# Substitutions in a minibinder against FlgN

The target was the FlgN protein from Balneolaceae: MSPIHTLISKINNSSNKILEELDNEEPSFSVIENELNLKGIYVQKLTEYENQYPASSFEKNELDELNHKFDLFTRLNENIQKKAKQLLHLQQEKLAMATKHREAEDQYNISKNPNISYF

The starting minibinder was: MSLLSLIFSSPSPRFARILFLLYLFSNAKAYLRVLIKRRRKMEAGEGKGTAEEVEEEVERELEEELEEAEEEVAEVMAA

This is the structural model for those sequences.
């Protein structure tokens, strides 16, 4: 019980640090990478723990606490993915705007606009 | 009833729950790894090319990371 409880808490702490860093004006991606690597180690241990004790029984109150931490894990990971998608999209939009301005002067690649309109 | 609710209502909910957590982690990891790679290219002065070329590179890198994420989950499910 204690080891899995500790693993989930450490995972959630790393997830919070990643989210906090992603919300900074200038995120430190070395910090994000370090926390992601640490989180991956704990997630791997979590899957190994389950493989060792697939039928392990928990008391009802212990399971309720674990489920709360699992729910938090879920929410934090969904938020991380959502934020990472937003940052990737924002960077691509900024580059597309800068490139269109330069390519208006150099017409060579101007035809690669959004693909959905080809129908 | 969502697919998540069905998975976690089973008598073996902890294993299904762990697989779902791995799935979420692996997908979030894919997006973060692409974001990190792109930031490193910008810092090294190697992130150049047209916006369309960079967008295609990012999409290809993301597809590769998501395929790896699916394989990670599939390996654990098969065990």
């Amino acid at each position: 019980m204690s080891p899995i409880h500790t693993l989930i808490s450490k995972i959630n702490n790393s997830s919070n640090k990643i989210l906090e860093e992603l919300d900074n004006e200038e995120p430190s991606f070395s910090v994000i990478e370090n926390e992601l690597n640490l989180k991956g180690i704990y997630v791997q241990k979590l899957t190994e723990y389950e493989n060792q004790y697939p039928a392990s029984s928990f008391e009802k109150n212990e399971l309720d606490e674990l489920n709360h931490k699992f729910d938090l894990f879920t929410r934090l990971n969904e938020n991380i993915q959502k934020k990472a998608k937003q940052l990737l999209h924002l960077q691509q939009e900024k580059l597309a705007m800068a490139t269109k301005h330069r390519e208006a002067e150099d017409q060579y690649n101007i035809s690669k606009n959004p693909n959905i309109s080809y129908f | 009833m969502s697919l998540l609710s069905l998975i976690f209502s089973s008598p073996s909910p902890r294993f299904a729950r762990i697989l779902f957590l791995l799935y979420l982690f692996s997908n979030a990891k894919a997006y973060l790894r692409v974001l990190i790679k792109r930031r490193r290219k910008m810092e090294a002065g190697e992130g150049k090319g047209t916006a369309e070329e960079v967008e295609e590179e990012v999409e290809r890198e993301l597809e590769e990371e998501l395929e790896e994420a699916e394989e990670e989950v599939a390996e654990v499910m098969a065990a």

All structures and effects on binding described here came from computational prediction, and none was measured in a laboratory.

Step 1. The binder received Phe15Leu and Arg38Glu, where Phe15 had rested against target Glu50 and Arg38 against target Leu88. The pair scored below the starting design, which remained the incumbent. Glu38 still reached target Leu88, but Leu15 found no lasting partner. Either the missing ring or the reversed charge may have been responsible.

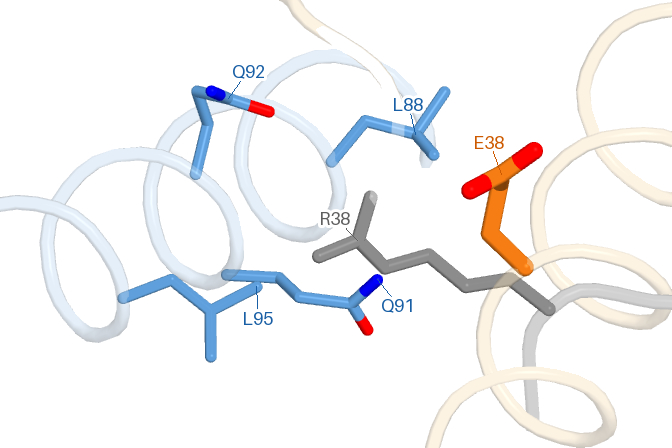
Arg38Glu near target Leu88, Gln91 and Gln92, with the old side chain gray, the new one orange and target residues blue. Dashes in these pictures mark polar contacts in a single prediction; the discussion ignores those that don't recur across predictions.

Step 2. Leu21Tyr and Phe25Pro altered the binder's second helix. Leu21 had touched target Phe70 and Phe73, while Phe25 had spanned target Leu36, Lys39, Gly40, Val43 and Phe73. Computed binding went down sharply. The variant could not be placed reliably, plausibly because proline interrupts a helix's backbone hydrogen bonding.

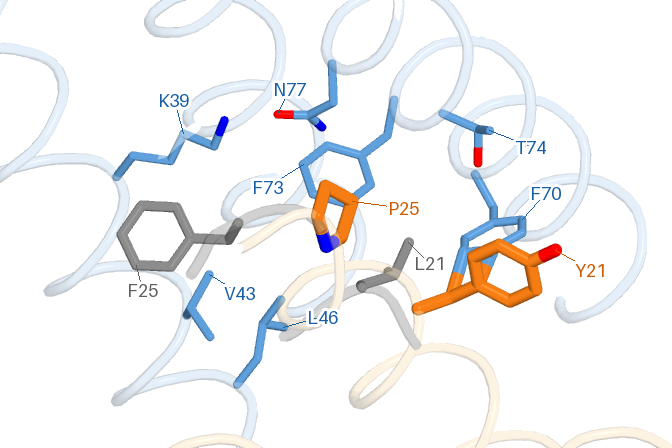
Leu21Tyr and Phe25Pro beside target Lys39, Val43, Phe70 and Phe73.

Step 3. Phe15Asn replaced the ring beside target Glu50, and Glu52Trp changed a third-helix residue with no stable target contact. The calculation strongly disfavored the variant. Its position on the target was uncertain, so contacts could not explain the loss.

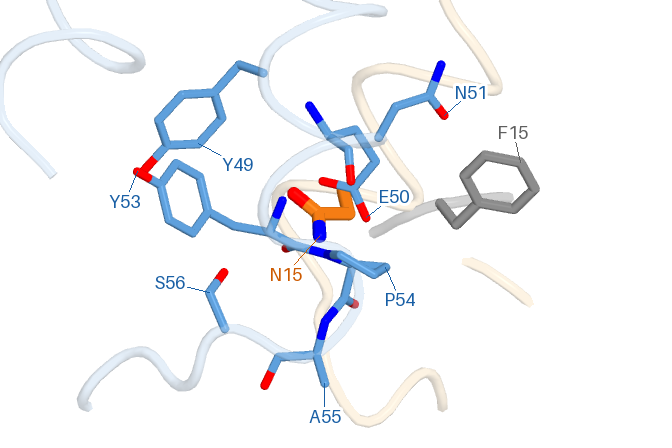
Phe15Asn overlaid on the earlier design's pose, near target Tyr49, Glu50 and Asn51.

Step 4. Ile18Phe and Arg39Gln lay toward opposite ends of the second helix, where Ile18 had met target Leu46, Thr47 and Glu50, and Arg39 target Phe29. This design scored above the incumbent and replaced it. Both positions kept their partners, Gln39 added a hydrogen bond to target Gln91, and binder Ala28 reached target Ile80. Fuller packing by the ring, the new bond, or both may have helped.

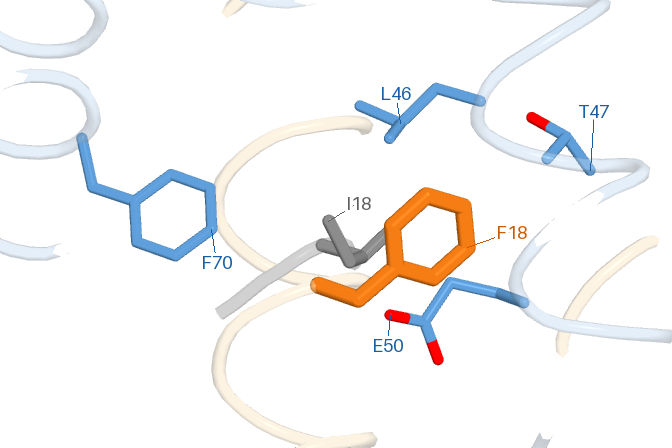
Ile18Phe among target Leu46, Thr47, Glu50 and Phe70.

Step 5. Arg14Thr came with Phe18Trp. Arg14 had formed a salt bridge to target Glu50, hydrogen-bonded to target Ser56 and touched target Phe58, while Phe18 had covered target Leu46, Thr47 and Glu50. The result was inferior by the score. Thr14 met only target Ala55, and Trp18 added target Val43, though its larger ring may have fitted less comfortably.

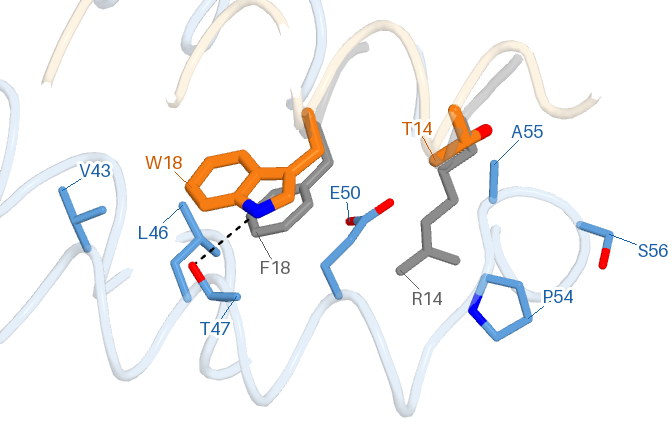
Arg14Thr and Phe18Trp with target Val43, Leu46, Glu50 and Ala55.

Step 6. Arg14Tyr replaced the same arginine, bonded to target Glu50 and Ser56, while Glu52Ala changed a residue outside the interface. Computed binding went down. Tyr14 lay against target Ala55 without the former polar bonds, but its effect could not be separated from that of Ala52.

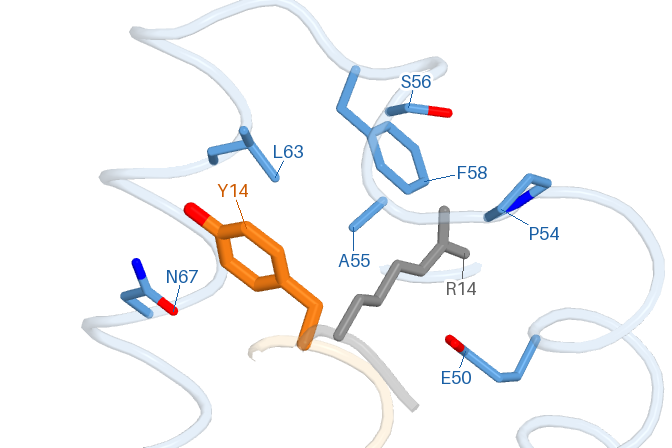
Arg14Tyr near target Glu50, Ala55, Ser56 and Phe58.

Step 7. Ser12Asp, Arg14His and Phe25Tyr were made together. Loop residue Ser12 had lacked a regular partner, Arg14 had held target Glu50, Ser56 and Phe58, and Phe25 had touched target Lys39, Gly40 and Val43. Favored by the calculation, this design became the incumbent. Asp12 stayed free, His14 touched target Ala55, and Tyr25 lay against target Lys39, Val43 and Phe73. The arginine's salt bridge thus appeared dispensable here, though the contacts did not reveal which substitution helped.

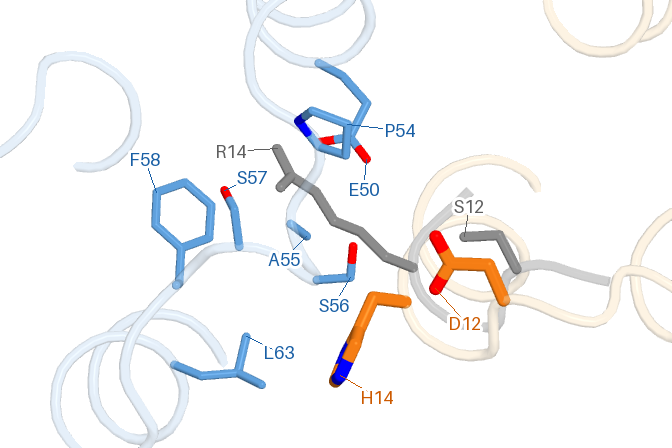
Arg14His and Ser12Asp with target Glu50, Ala55 and Ser56.

Step 8. Leu21Phe enlarged the residue facing target Phe70 and Phe73, and Met42Phe changed one without a steady partner. The variant scored below the incumbent. Phe21 additionally reached target Leu46 and Phe42 grazed target Gln91, but binder Ala51 lost its backbone hydrogen bond to target Gln92. The added bulk may have shifted the binder.

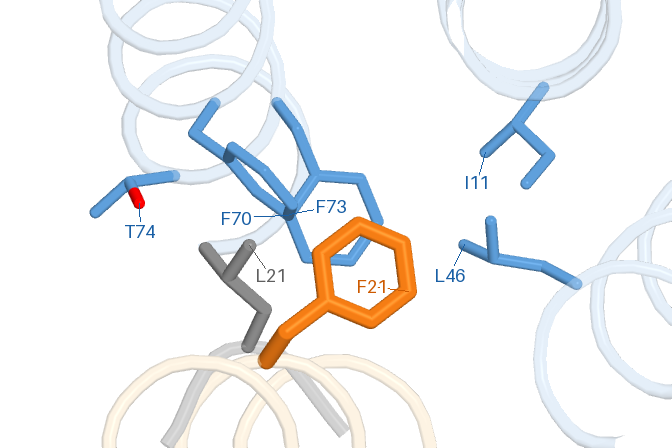
Leu21Phe among target Leu46, Phe70 and Phe73.

Step 9. Asn27Ile, Ala28Gly and Gly47Leu came next. Asn27 had brushed target Gln81, Ala28 had sat against target Asn77 and Ile80, and loop residue Gly47 had made no lasting contact. The calculation disfavored the set. Ile27 engaged target Gln81 and Leu47 target Leu95, but Gly28 scarcely reached target Ile80, and binder Ala51 lost its bond to target Gln92. Glycine may have both left a gap and loosened the helix.

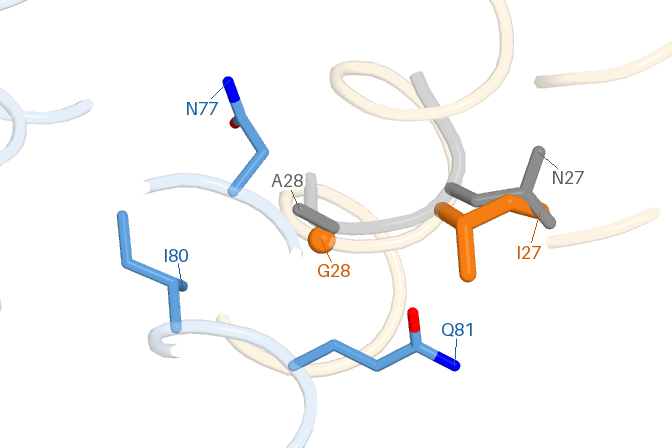
Ala28Gly and Asn27Ile beside target Asn77, Ile80 and Gln81.

Step 10. Leu21Phe was paired with Leu24Gln, replacing leucines that had touched target Phe70 and Phe73, and target Thr74, respectively. Computed binding went down. Phe21 gained no partners, Gln24 hydrogen-bonded to target Thr74 and Glu78, and binder Ala28 lost target Ile80. Polar groups give up bonds to water on entering an interface, so the new bonds may have brought little net benefit.

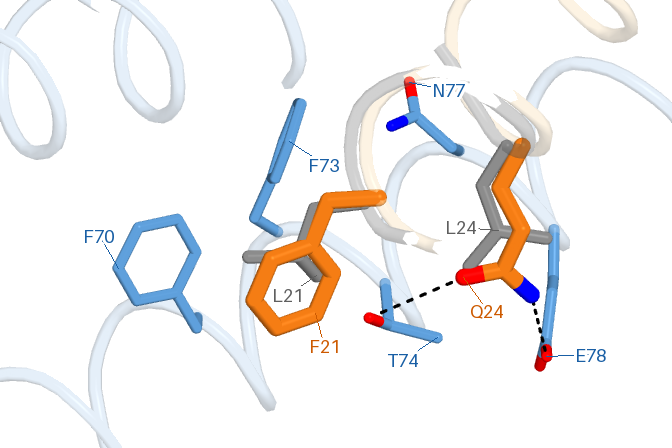
Leu21Phe and Leu24Gln with target Phe70, Phe73, Thr74 and Glu78.

Step 11. Ile36Tyr changed a residue resting on target Glu33, and Glu52Thr one with no settled contact. The design scored far below the incumbent. Tyr36 touched target Phe29 and hydrogen-bonded to target Glu33, while binder Arg40 lost its salt bridge to that glutamate. The tyrosine may have displaced a more valuable interaction, although Thr52 could also have contributed.

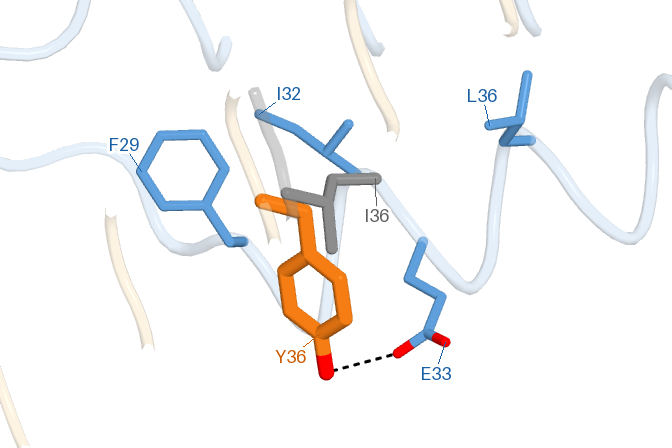
Ile36Tyr near target Phe29, Ile32, Glu33 and Leu36.

Step 12. Leu21Phe, Leu24Gln and Met42Phe were combined. The leucines had covered target Phe70, Phe73 and Thr74, while Met42 had been unengaged. This variant was greatly inferior by the score. Phe21 extended to target Val43 and Leu46, Gln24 touched target Thr74, and Phe42 met target Leu95. However, hydrogen bonds from binder Arg17 to target Asn67 and binder Ala51 to target Gln92 disappeared. Comparison with step 10 suggested that Phe42 deepened the loss in this setting.

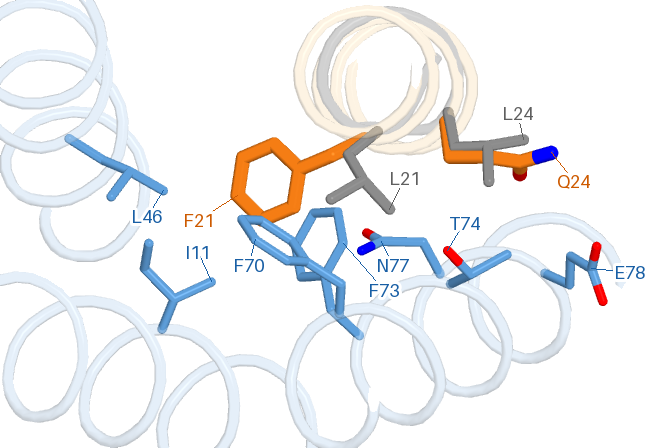
Leu21Phe and Leu24Gln among target Leu46, Phe70, Phe73 and Thr74.

Step 13. Leu21Phe and Leu24Gln, at the positions facing target Phe70, Phe73 and Thr74, were joined by Glu55Gln, where the glutamate had touched target Gln92. The combination was disfavored by the calculation. All three kept their partners, and binder Ile36 gained target Ile32, but binder Arg17 lost target Phe70. The leucine replacements shared with step 10 seemed the likelier cause.

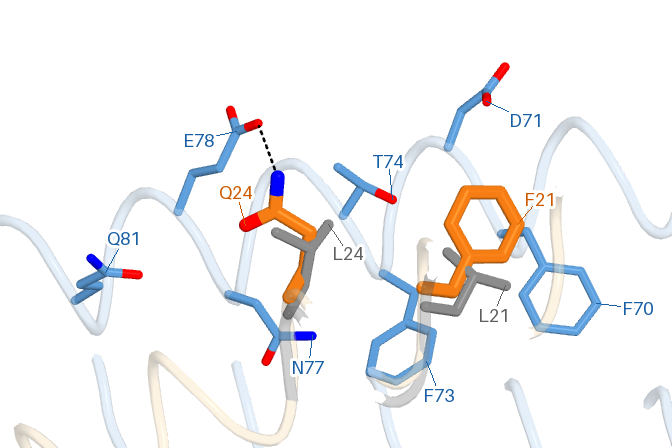
Leu21Phe and Leu24Gln beside target Phe70, Asp71, Phe73 and Thr74.

Step 14. Ala51Pro and Glu55Gln altered third-helix residues that had both met target Gln92, Ala51 through a backbone hydrogen bond. Computed binding was essentially unchanged, and the incumbent stayed. Both interactions survived, and Pro51 added target Leu95, Ala96 and Thr99 without evident benefit. Proline was perhaps tolerated because it sat near the start of its helix.

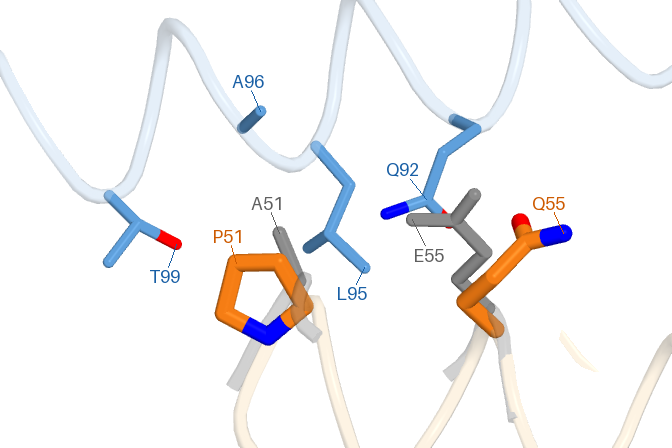
Ala51Pro and Glu55Gln with target Gln92, Leu95, Ala96 and Thr99.

Step 15. Phe18Trp enlarged the ring on target Leu46, Thr47 and Glu50, while Tyr25Phe removed the hydroxyl from the ring on target Lys39, Val43 and Phe73. The pair scored below the incumbent. Both rings kept their neighbors and binder Arg17 gained a hydrogen bond to the backbone of target Asn67, so the contacts left the decline unexplained.

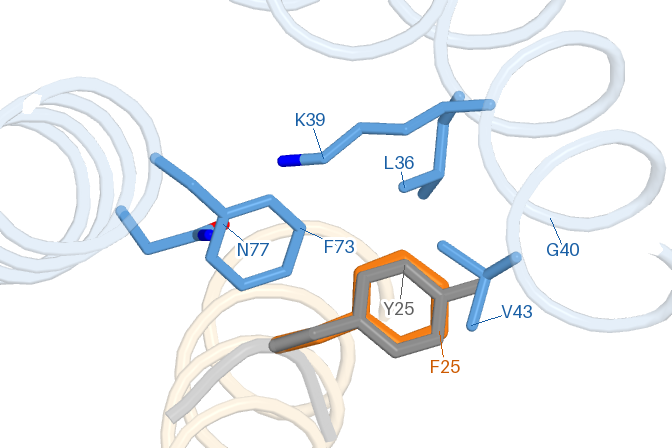
Tyr25Phe among target Lys39, Gly40, Val43 and Phe73.

Step 16. His14Ser, Leu24Gln and Ala28Ser were introduced together. His14 had touched target Ala55, Leu24 target Thr74, and Ala28 target Asn77 and Ile80. Computed binding went down. Ser14 only skimmed target Glu50 and Ala55, Gln24 hydrogen-bonded to target Thr74 and Glu78, and Ser28 traded target Ile80 for Gln81. Binder Arg17 also lost target Phe70. The polar contacts probably failed to make up for reduced nonpolar packing.

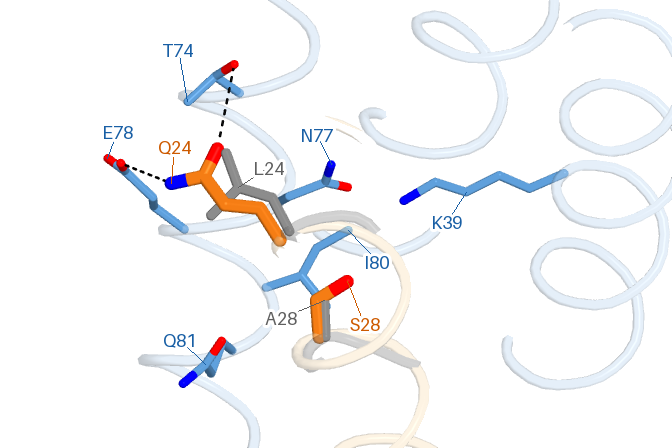
Ala28Ser and Leu24Gln near target Thr74, Asn77, Glu78, Ile80 and Gln81.

The best design was the incumbent from step 7, which carried Ser12Asp, Arg14His, Ile18Phe, Phe25Tyr and Arg39Gln. It scored far above the start and had a confidently predicted interface. Its sequence was: MSLLSLIFSSPDPHFARFLFLLYLYSNAKAYLRVLIKRQRKMEAGEGKGTAEEVEEEVERELEEELEEAEEEVAEVMAA

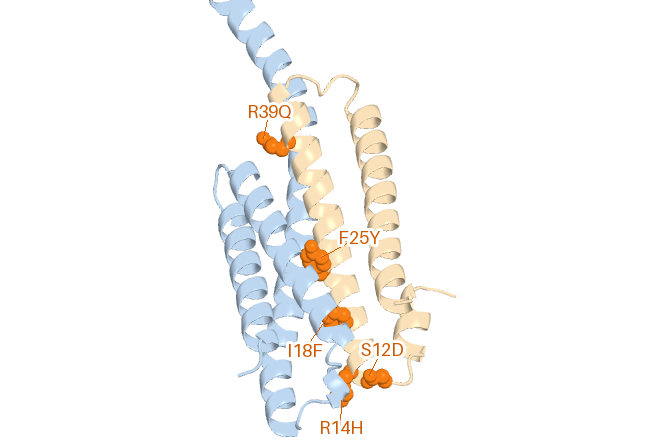
The final complex, with the target pale blue, the binder pale orange and side chains that differ from the start as orange spheres.

The predictions favored an interface carried by the binder's second helix. Its preferred side chains were phenylalanine at 18 against target Leu46, Thr47 and Glu50, tyrosine at 25 against target Lys39, Val43 and Phe73, leucines at 21 and 24 over target Phe70, Phe73 and Thr74, and a small alanine at 28 beside target Ile80. Binder Leu32 and Leu35, never varied, continued this nonpolar stripe. Polar links joined binder Arg17 to target Asn67 and Asp71, binder Gln39 to target Gln91, binder Arg40 to target Glu33, and binder Ala51 to target Gln92, while histidine sufficed at binder position 14.

The calculation disfavored designs with leucine or asparagine at binder position 15, tryptophan at 18, aromatic rings at 21, 36 or 42, glutamine at 24, proline at 25, or glycine or serine at 28. Because substitutions came in groups, these individual preferences remained inferences. Overall, the predictions favored preserving the fit along the whole helix over adding contacts at one spot.